# Side-chain swaps in a minibinder against a prolyl 4-hydroxylase domain protein

A tryptophan near the end of the target chain marks one edge of this binding site, which also takes in a strand, part of a helix and a proline-rich loop. The target was a prolyl 4-hydroxylase alpha subunit Fe(2+) 2OG dioxygenase domain-containing protein, and the binder was a helical protein of 76 residues. All structures and binding effects here were computed, not measured in a lab.

Target sequence: MIEVYDNFLPEEVFTPIKEYIFGGQMPWYYSSNSVKKGDNCPQFSHMCYANCIPISDVFERIKPVFATLNPIGINRVKFNATSRTPKIVKKPLHIDITGQCESPDPPYPNVPNYHICVIYFNDNNGYTYFEDGQKIESKENRAVIFEGDLLHAGTSCSDADLRVVLNIDYSKWL

Starting binder: MKEEMRKLMEEVRDIDSKEKLDKLIEYLESKMEKNKDDLSSFYALGNIYAQAIQKAIDLGYDEEVIEEANKEFKGR

Co-folded model of the target and the binder:
């Protein structure tokens, strides 16, 4: 199931987060790939939460998002920023939850009722796409929520300097 | 916190009876309530709680019973 929600966050939640992530104080970490080594899809990211702990103080700023999303538990929270390209570049299709199984101690269990929420932070002509060819356009304050076992990927955009999304891997209530 | 979470994950993984699972769920709910104002801890415990709820479903618990047990956390 793929669900799309426009105007997902209350403006009093969305606007301060957008201002911070675009405002020059957000640390962005460069990677030469987006999904796997050699995919020629460089991006910037900021990990807020992983492995059951906050990784960054930015997590404090996005906590109000969880009042709207209402997860049971949170696996991973990460911002991605992809620089403009002359033509839209599609990233490789993937499933997010691979790092959880890499812990040597103890084996981390599966994420029950595993879902992904992608929140778009600016309008652009990039999109999220699925194996079946569905495309979700990047519209400011839109969320797409889908089952985490669906193959999916983002793209670059060609009409804005950055395409910025927040990715949340989480357990949804039954 | 990380070591405590690992121990709890191991308990959920190894649980093999409804009696033991009921006690673990009660314990997790108590810990989550104590951490309700620390959302990073709350949602980390929530990961383990989700696993416990999935195990309850797998053991044949009634959906209404499961829903009633977590009612106070759903509204947060």
């Amino acid at each position: 199931m793929i669900e799309v929600y426009d105007n997902f966050l209350p403006e009093e939640v969305f606007t301060p987060i957008k201002e911070y992530i675009f405002g020059g104080q957000m640390p962005w970490y460069y990677s030469s790939n987006s999904v796997k080594k050699g995919d020629n899809c460089p991006q910037f990211s900021h990990m807020c939460y992983a492995n059951c702990i906050p990784i960054s103080d930015v997590f404090e700023r996005i906590k109000p998002v969880f009042a709207t999303l209402n997860p049971i538990g949170i696996n991973r929270v990460k911002f991605n920023a992809t620089s403009r390209t002359p033509k839209i570049v599609k990233k490789p299709l993937h499933i997010d939850i691979t790092g959880q199984c890499e812990s040597p101690d103890p084996p981390y269990p599966n994420v029950p009722n595993y879902h992904i929420c992608v929140i778009y932070f600016n309008d652009n002509n990039g999109y999220t796409y699925f194996e079946d060819g569905q495309k979700i356009e990047s519209k400011e304050n839109r969320a797409v929520i889908f089952e985490g076992d669906l193959l999916h990927a983002g793209t670059s955009c060609s009409d804005a300097d950055l395409r910025v999304v927040l990715n949340i891997d989480y357990s949804k209530w039954l | 916190m990380k070591e405590e979470m690992r121990k709890l994950m191991e308990e959920v993984r190894d649980i093999d009876s409804k009696e033991k699972l009921d006690k673990l769920i009660e314990y997790l709910e108590s810990k989550m309530e104590k951490n309700k104002d620390d959302l990073s801890s709350f949602y980390a415990l929530g990961n383990i709680y989700a696993q416990a709820i999935q195990k309850a479903i797998d053991l044949g618990y009634d959906e209404e019973v499961i829903e009633e047990a977590n009612k106070e956390f759903k509204g947060r």

The binder's third helix made most of the initial contacts, flanked by its first and fourth. Each candidate was built on, and compared with, the best design so far, called the parent sequence. Swaps always refer to binder positions.

## Y43K/R76L

Binder Y43, in the third helix, lay against target F66, P71, G73 and I74, while the terminal R76 grazed target N70. The predicted binding outlook for Y43K/R76L was strongly negative. The candidate could not be placed reliably on the target. A charged lysine is probably a poor substitute for a ring on this largely nonpolar patch, though R76L may have contributed.

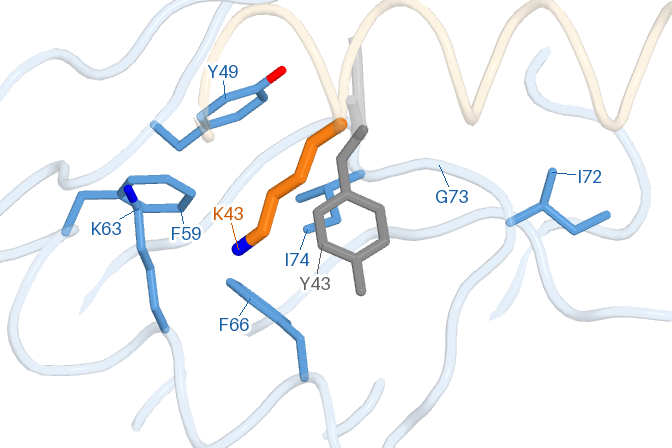
Y43K overlaid on the parent's pose near target F66, G73 and I74, with the old side chain gray, the new one orange and target residues blue. These views use one predicted model apiece and draw its polar contacts as dashes; the description keeps to bonds found in a majority of the models.

## Y43N/E67D

This candidate replaced the same tyrosine, along with fourth-helix E67, which brushed target L174. All told, it was predicted to bind far more weakly. No dependable binding mode emerged. Asparagine is short and polar, so it likely left the patch uncovered, but its effect was not separated from E67D.

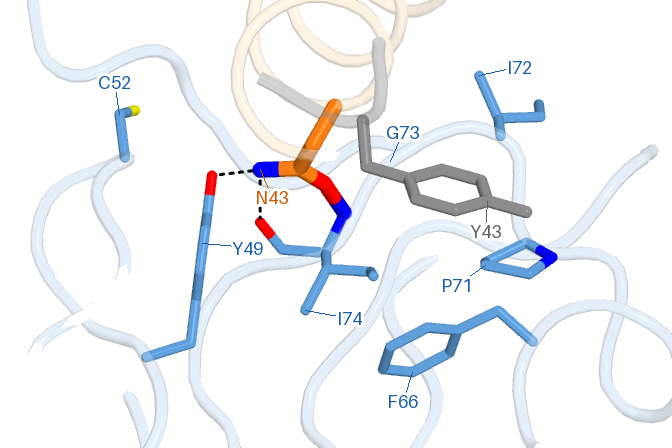
Y43N with target F66, P71, G73 and I74.

## Y43I/F73V

Two binder aromatics changed together: Y43 on the patch around target F66, and fourth-helix F73, which rested on target W173. As a result, predicted affinity decreased. The placement was again uncertain. Both replacements were hydrophobic, suggesting that size or ring shape also mattered in at least one spot.

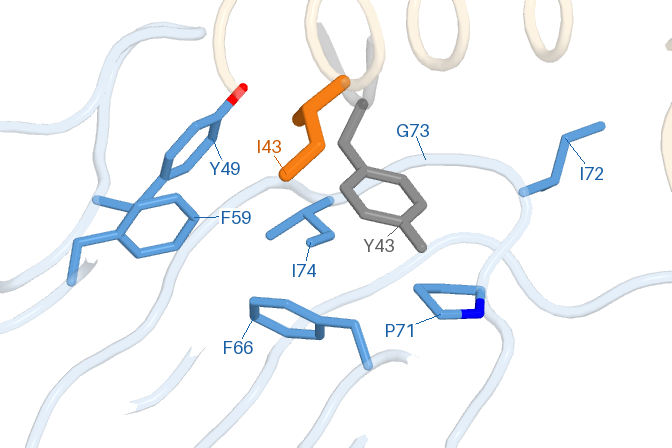
Y43I with target F66, P71, G73 and I74.

## A50V

Binder A50, in the third helix, pointed its methyl group at target I72 and P112. The model said A50V weakened the interface. It offered no trustworthy pose to inspect. Valine branches close to the backbone and suits helices less well than alanine, which may have been the cost.

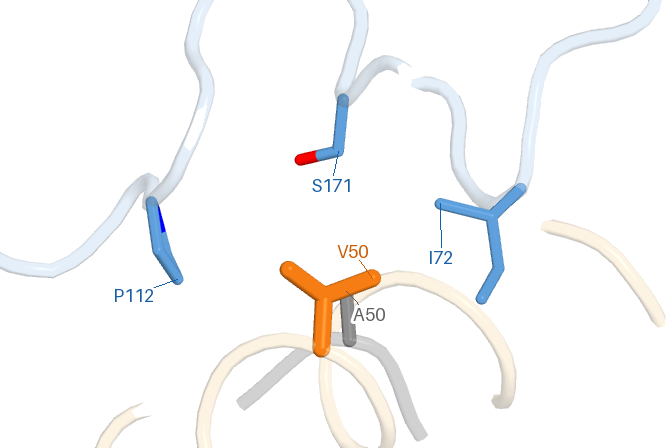
A50V with target I72, P112 and S171.

## R6S/A50I

First-helix R6 had no consistent target partner, and A50 sat against target I72 and P112. The computed binding outlook for R6S/A50I was negative. I50 kept those neighbors and reached target S171 and L174, and S6 skimmed target P104, but binder Q51 lost target P109. Isoleucine branches like valine and may have unsettled the helix, although R6S clouds that reading.

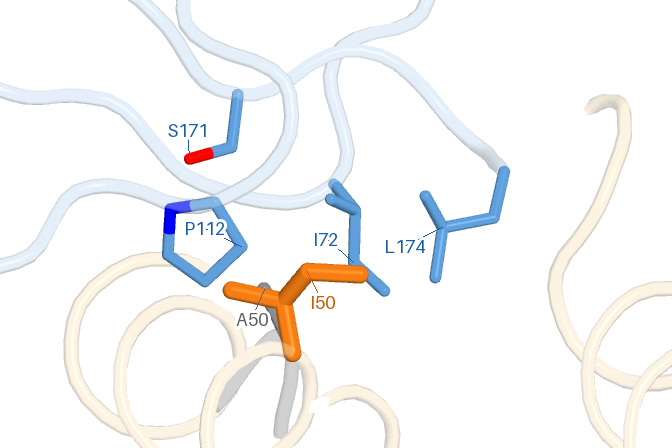
A50I with target I72, P112, S171 and L174.

## S40G

Binder S40, early in the third helix, touched target P54 and F59, and its backbone hydrogen-bonded to target Y49. Overall, the S40G candidate was predicted to bind more strongly. Glycine kept the hydrogen bond and gave up the other contacts. Removing a polar side chain from a tight, nonpolar spot may have let the helix settle more comfortably. S40G entered the parent sequence.

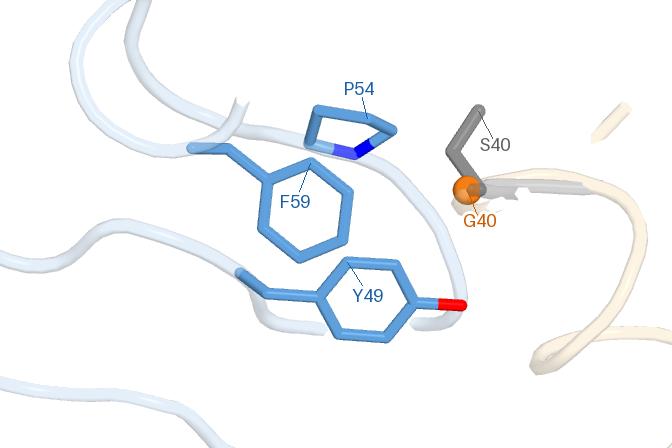
S40G with target Y49, P54 and F59.

## A44L

One turn along, binder A44 touched target C52 and made its own backbone hydrogen bond to target Y49. With A44L, modelled affinity fell. Leucine still met C52, and binder E67 gained target L174, but the bonds from both binder positions 40 and 44 to target Y49 disappeared. The extra bulk probably held the helix away from that tyrosine.

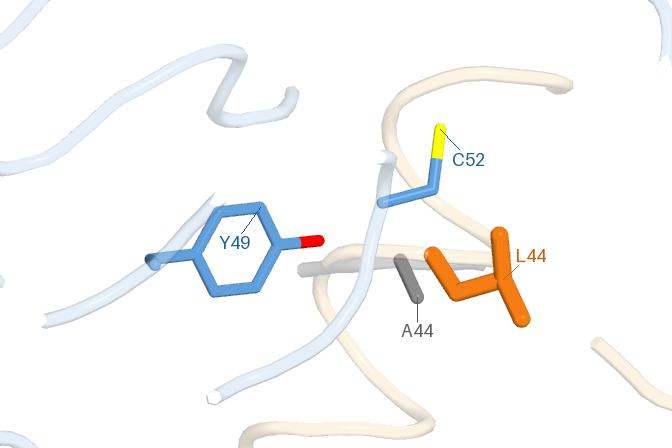
A44L with target Y49 and C52.

## L39Y/Y49E

In the third helix, binder L39 leaned on target K63, and the binder's own Y49 covered target I72 and W173. According to the model, L39Y/Y49E severely weakened the interface. No convincing complex resulted. A carboxylate facing hydrophobic residues is a plausible cause, but so is crowding by the new tyrosine.

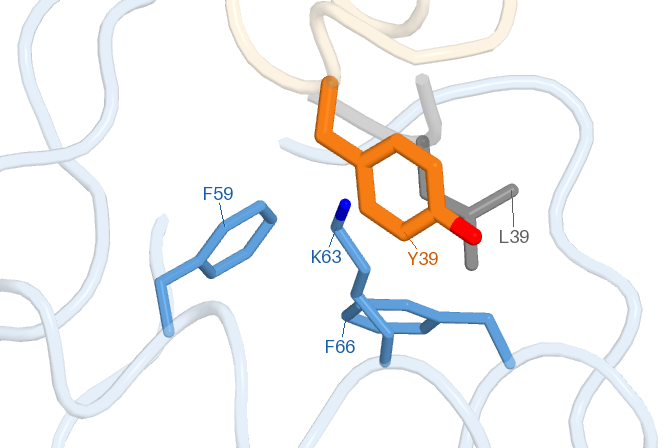
L39Y with target F59, K63 and F66.

## N47L/A50W

Binder N47, midway along the third helix, contacted target G73 and hydrogen-bonded to the backbone of target I74, while A50 faced target I72 and P112. The predicted outlook for N47L/A50W was about neutral, so the parent sequence stayed.

L47 traded its hydrogen bond for contact with target V111, and binder Y43 formed a backbone-to-backbone bond with target I74. W50 added target L174, while binder Y49 lost target W173. Position 50 could evidently hold a large ring, though one swap may have offset the other.

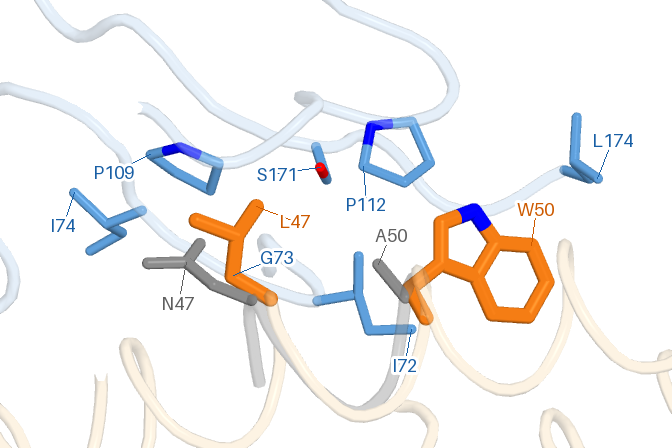
N47L/A50W with target I72, G73, I74, P112 and L174.

## M1S/Y43R

The binder's first residue, M1, had no regular target contact, whereas Y43 spanned target F66, P71, G73 and I74. Taken together, the swaps were predicted to make binding much weaker. The candidate found no reliable position. Y43R was the likelier cause, since it brought charge onto the nonpolar patch, as Y43K had.

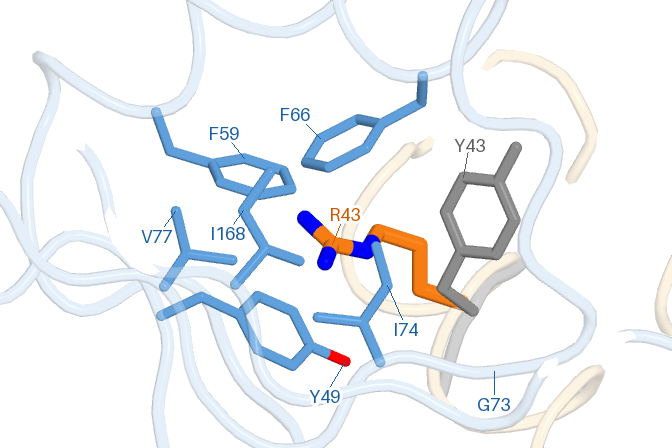
Y43R overlaid on the parent's pose near target F59, F66, G73 and I74.

## G46Y

Binder G46, in the third helix, made only glancing contact with target I72 and G73. As a result of G46Y, predicted affinity dropped sharply. The complex could not be modelled with confidence. The helix probably passed too close to the target strand to leave room for a ring, so the sparse contacts had not meant free space.

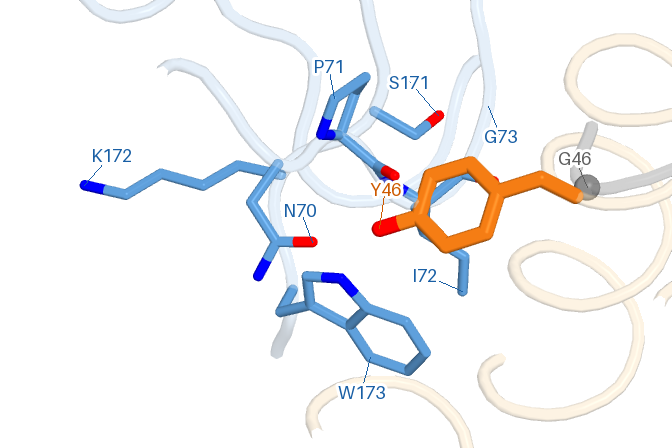
G46Y overlaid on the parent's pose near target P71, I72, G73 and W173.

## K2R/K74R

Binder K2, near the N-terminus, lightly touched target N51 and I53, and fourth-helix K74 had no stable contact in this parent. The model said K2R/K74R strengthened the interface. R2 formed a salt bridge with target E102, and R74 lay against target W173. Arginine's long reach and flat guanidinium group suit both carboxylates and aromatic rings, so either swap could have helped. Both were carried forward.

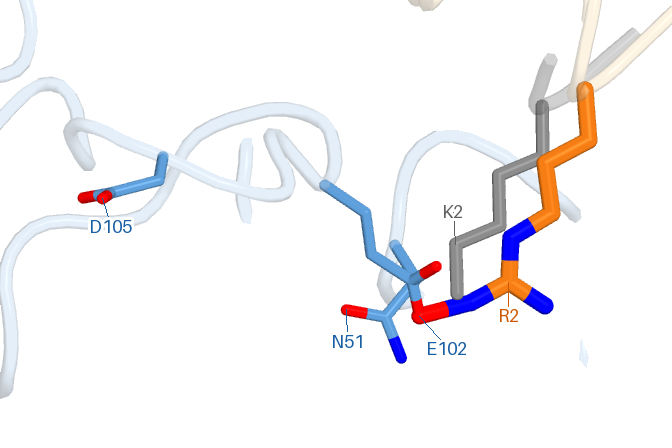
K2R with target N51, E102 and D105.

## Y43Q/R74K

Here binder Y43 left its patch around target F66 and I74, and R74, on target W173, reverted to lysine. The computed binding outlook was strongly negative. No credible pose was found. Earlier parents had docked with lysine at 74, which pointed to the loss of the tyrosine as the main problem.

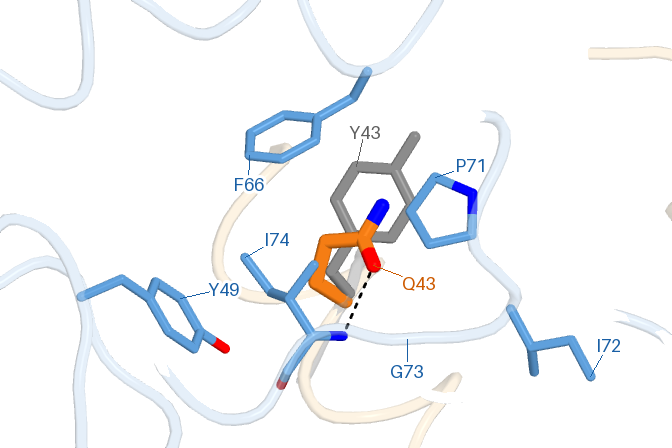
Y43Q with target F66, P71, G73 and I74.

## R13K/A50S

First-helix R13 had no lasting target contact in this parent, and A50 met target I72 and P112. In all, the R13K/A50S candidate was predicted to bind far more weakly. S50 kept both neighbors and hydrogen-bonded to target S171, binder Y49 gained target I72, and K13 remained unengaged. Those contacts did not explain the drop. Serine's polarity and lower helix preference may have mattered, as may R13K.

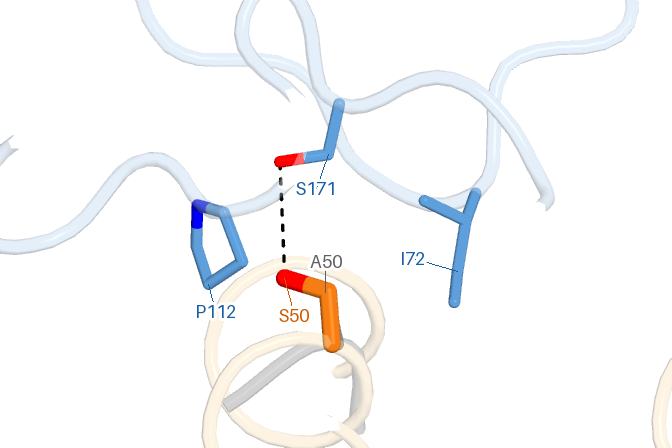
A50S with target I72, P112 and S171.

## E10Q

Binder E10, in the first helix, had no persistent partner on the target. With E10Q, computed affinity decreased. Glutamine found no partner either, so the contacts gave no explanation. The negative charge may have helped indirectly, perhaps by pairing with the binder's nearby R6 or R13.

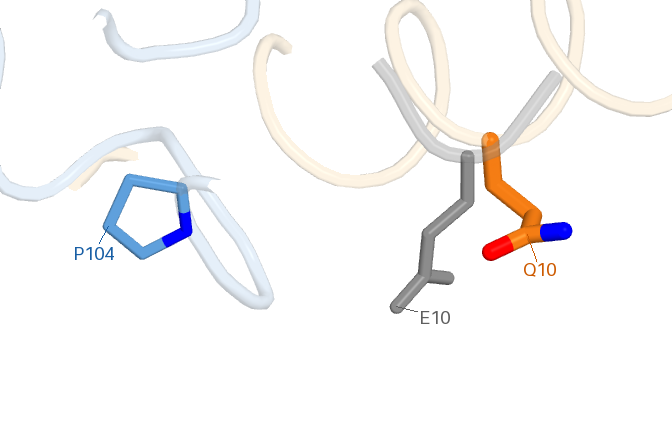
E10Q with target P104.

## N47L/N70Y

Binder N47 touched target G73 and bonded to the target I74 backbone, while the binder's N70, in the fourth helix, rested on target W173. The model indicated that N47L/N70Y strengthened the interface, and the candidate became the parent sequence.

L47 met target G73 and V111, and the backbone bond between binder Y43 and target I74 appeared again. Y70 spread across target I72, W173 and L174 and hydrogen-bonded to the L174 backbone. Binder M5 gained target C52, and binder Y49 shifted from target W173 to I72. Both swaps likely improved hydrophobic coverage, but their shares could not be told from this candidate alone.

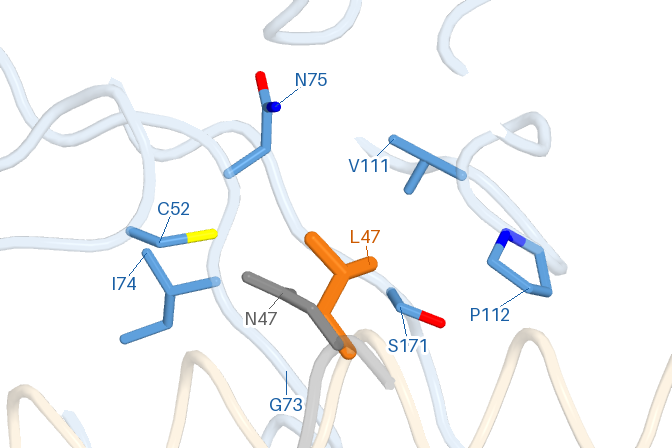
N47L with target G73, I74, V111 and P112.

## L47N

This swap restored asparagine at binder position 47, where leucine touched target G73 and V111, and left Y70 in place. The predicted outlook for L47N was strongly negative. N47 regained its bond to the target I74 backbone and binder R74 bonded to target N70, but the target V111 contact went, as did binder Y70's bond to target L174. This isolated leucine's value: alongside Y70, a nonpolar fit apparently outweighed asparagine's hydrogen bond.

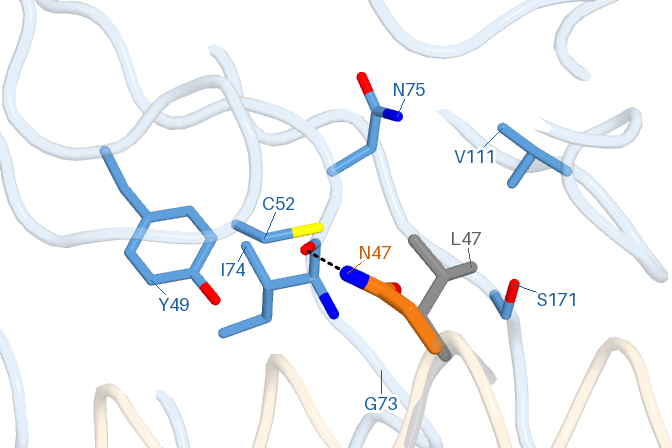
L47N with target G73, I74 and V111.

## M1F/E10K

In this parent, binder M1 grazed target C52 and E10 lay against target Y108. All told, M1F/E10K was predicted to bind more weakly. F1 still only skimmed C52, and K10 lost Y108. Binder L47, I53 and I57 gained target I74, W173 and L174 respectively, but binder R13 and Q54 lost target P106 and P112, and Y70 lost its hydrogen bond. The result fitted a preference for glutamate at 10, as with E10Q, though M1F was not tested alone.

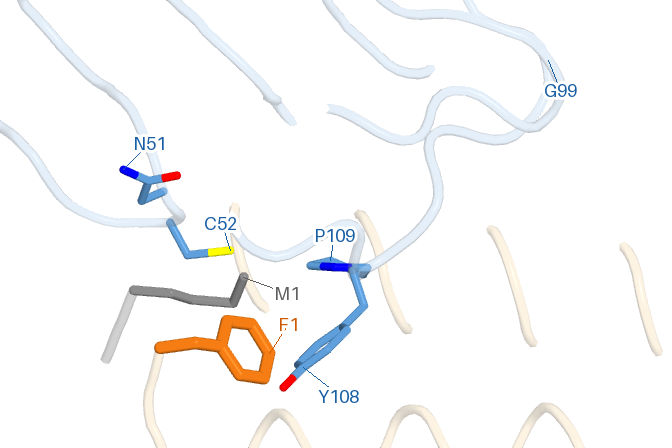
M1F with target N51, C52, Y108 and P109.

## The final design

The best design carried K2R/S40G/N47L/N70Y/K74R. It was predicted to bind far better than the start, with a confidently modelled interface.

Final binder: MREEMRKLMEEVRDIDSKEKLDKLIEYLESKMEKNKDDLGSFYALGLIYAQAIQKAIDLGYDEEVIEEAYKEFRGR

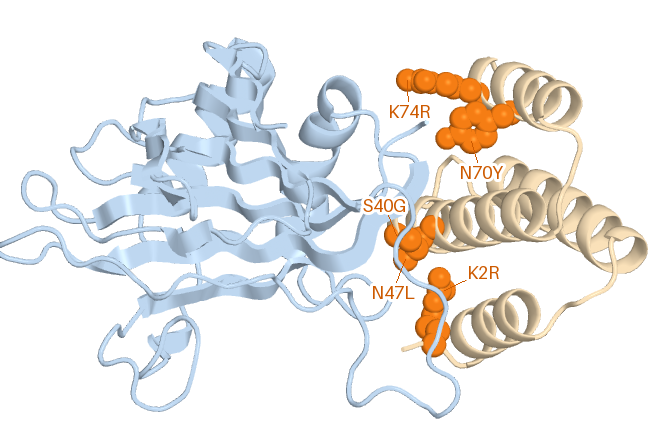
The final complex, with the target pale blue, the binder pale orange and the changed side chains as orange spheres.

## What this target wants from a binder

The predictions favored a closely seated third helix, with tyrosine at binder position 43 over target F66, P71, G73 and I74, and leucine at 47 against target G73 and V111. Every candidate lacking Y43 lost its reliable pose, though each carried a second swap. Small residues did best around these anchors: glycine at 40 and 46, and alanine at 44. Alanine was also the safest choice at 50, where tryptophan was tolerated alongside L47.

Around target W173, the favored design placed broad, flat side chains: binder Y70, F73 and R74, with binder Y49 on nearby target I72. The target's proline-rich loop was met by binder Q51, Q54 and the first helix, where glutamate was preferred at 10. R2 arrived together with R74, but its salt bridge was absent from the final interface, leaving its role uncertain.

The predictions argued against replacing the ring at 43, adding bulk at 44 or 46, and putting valine, isoleucine or serine at 50. They also cautioned against chasing hydrogen bonds, since candidates that gained one at 47 or 50 were still predicted to bind much more weakly.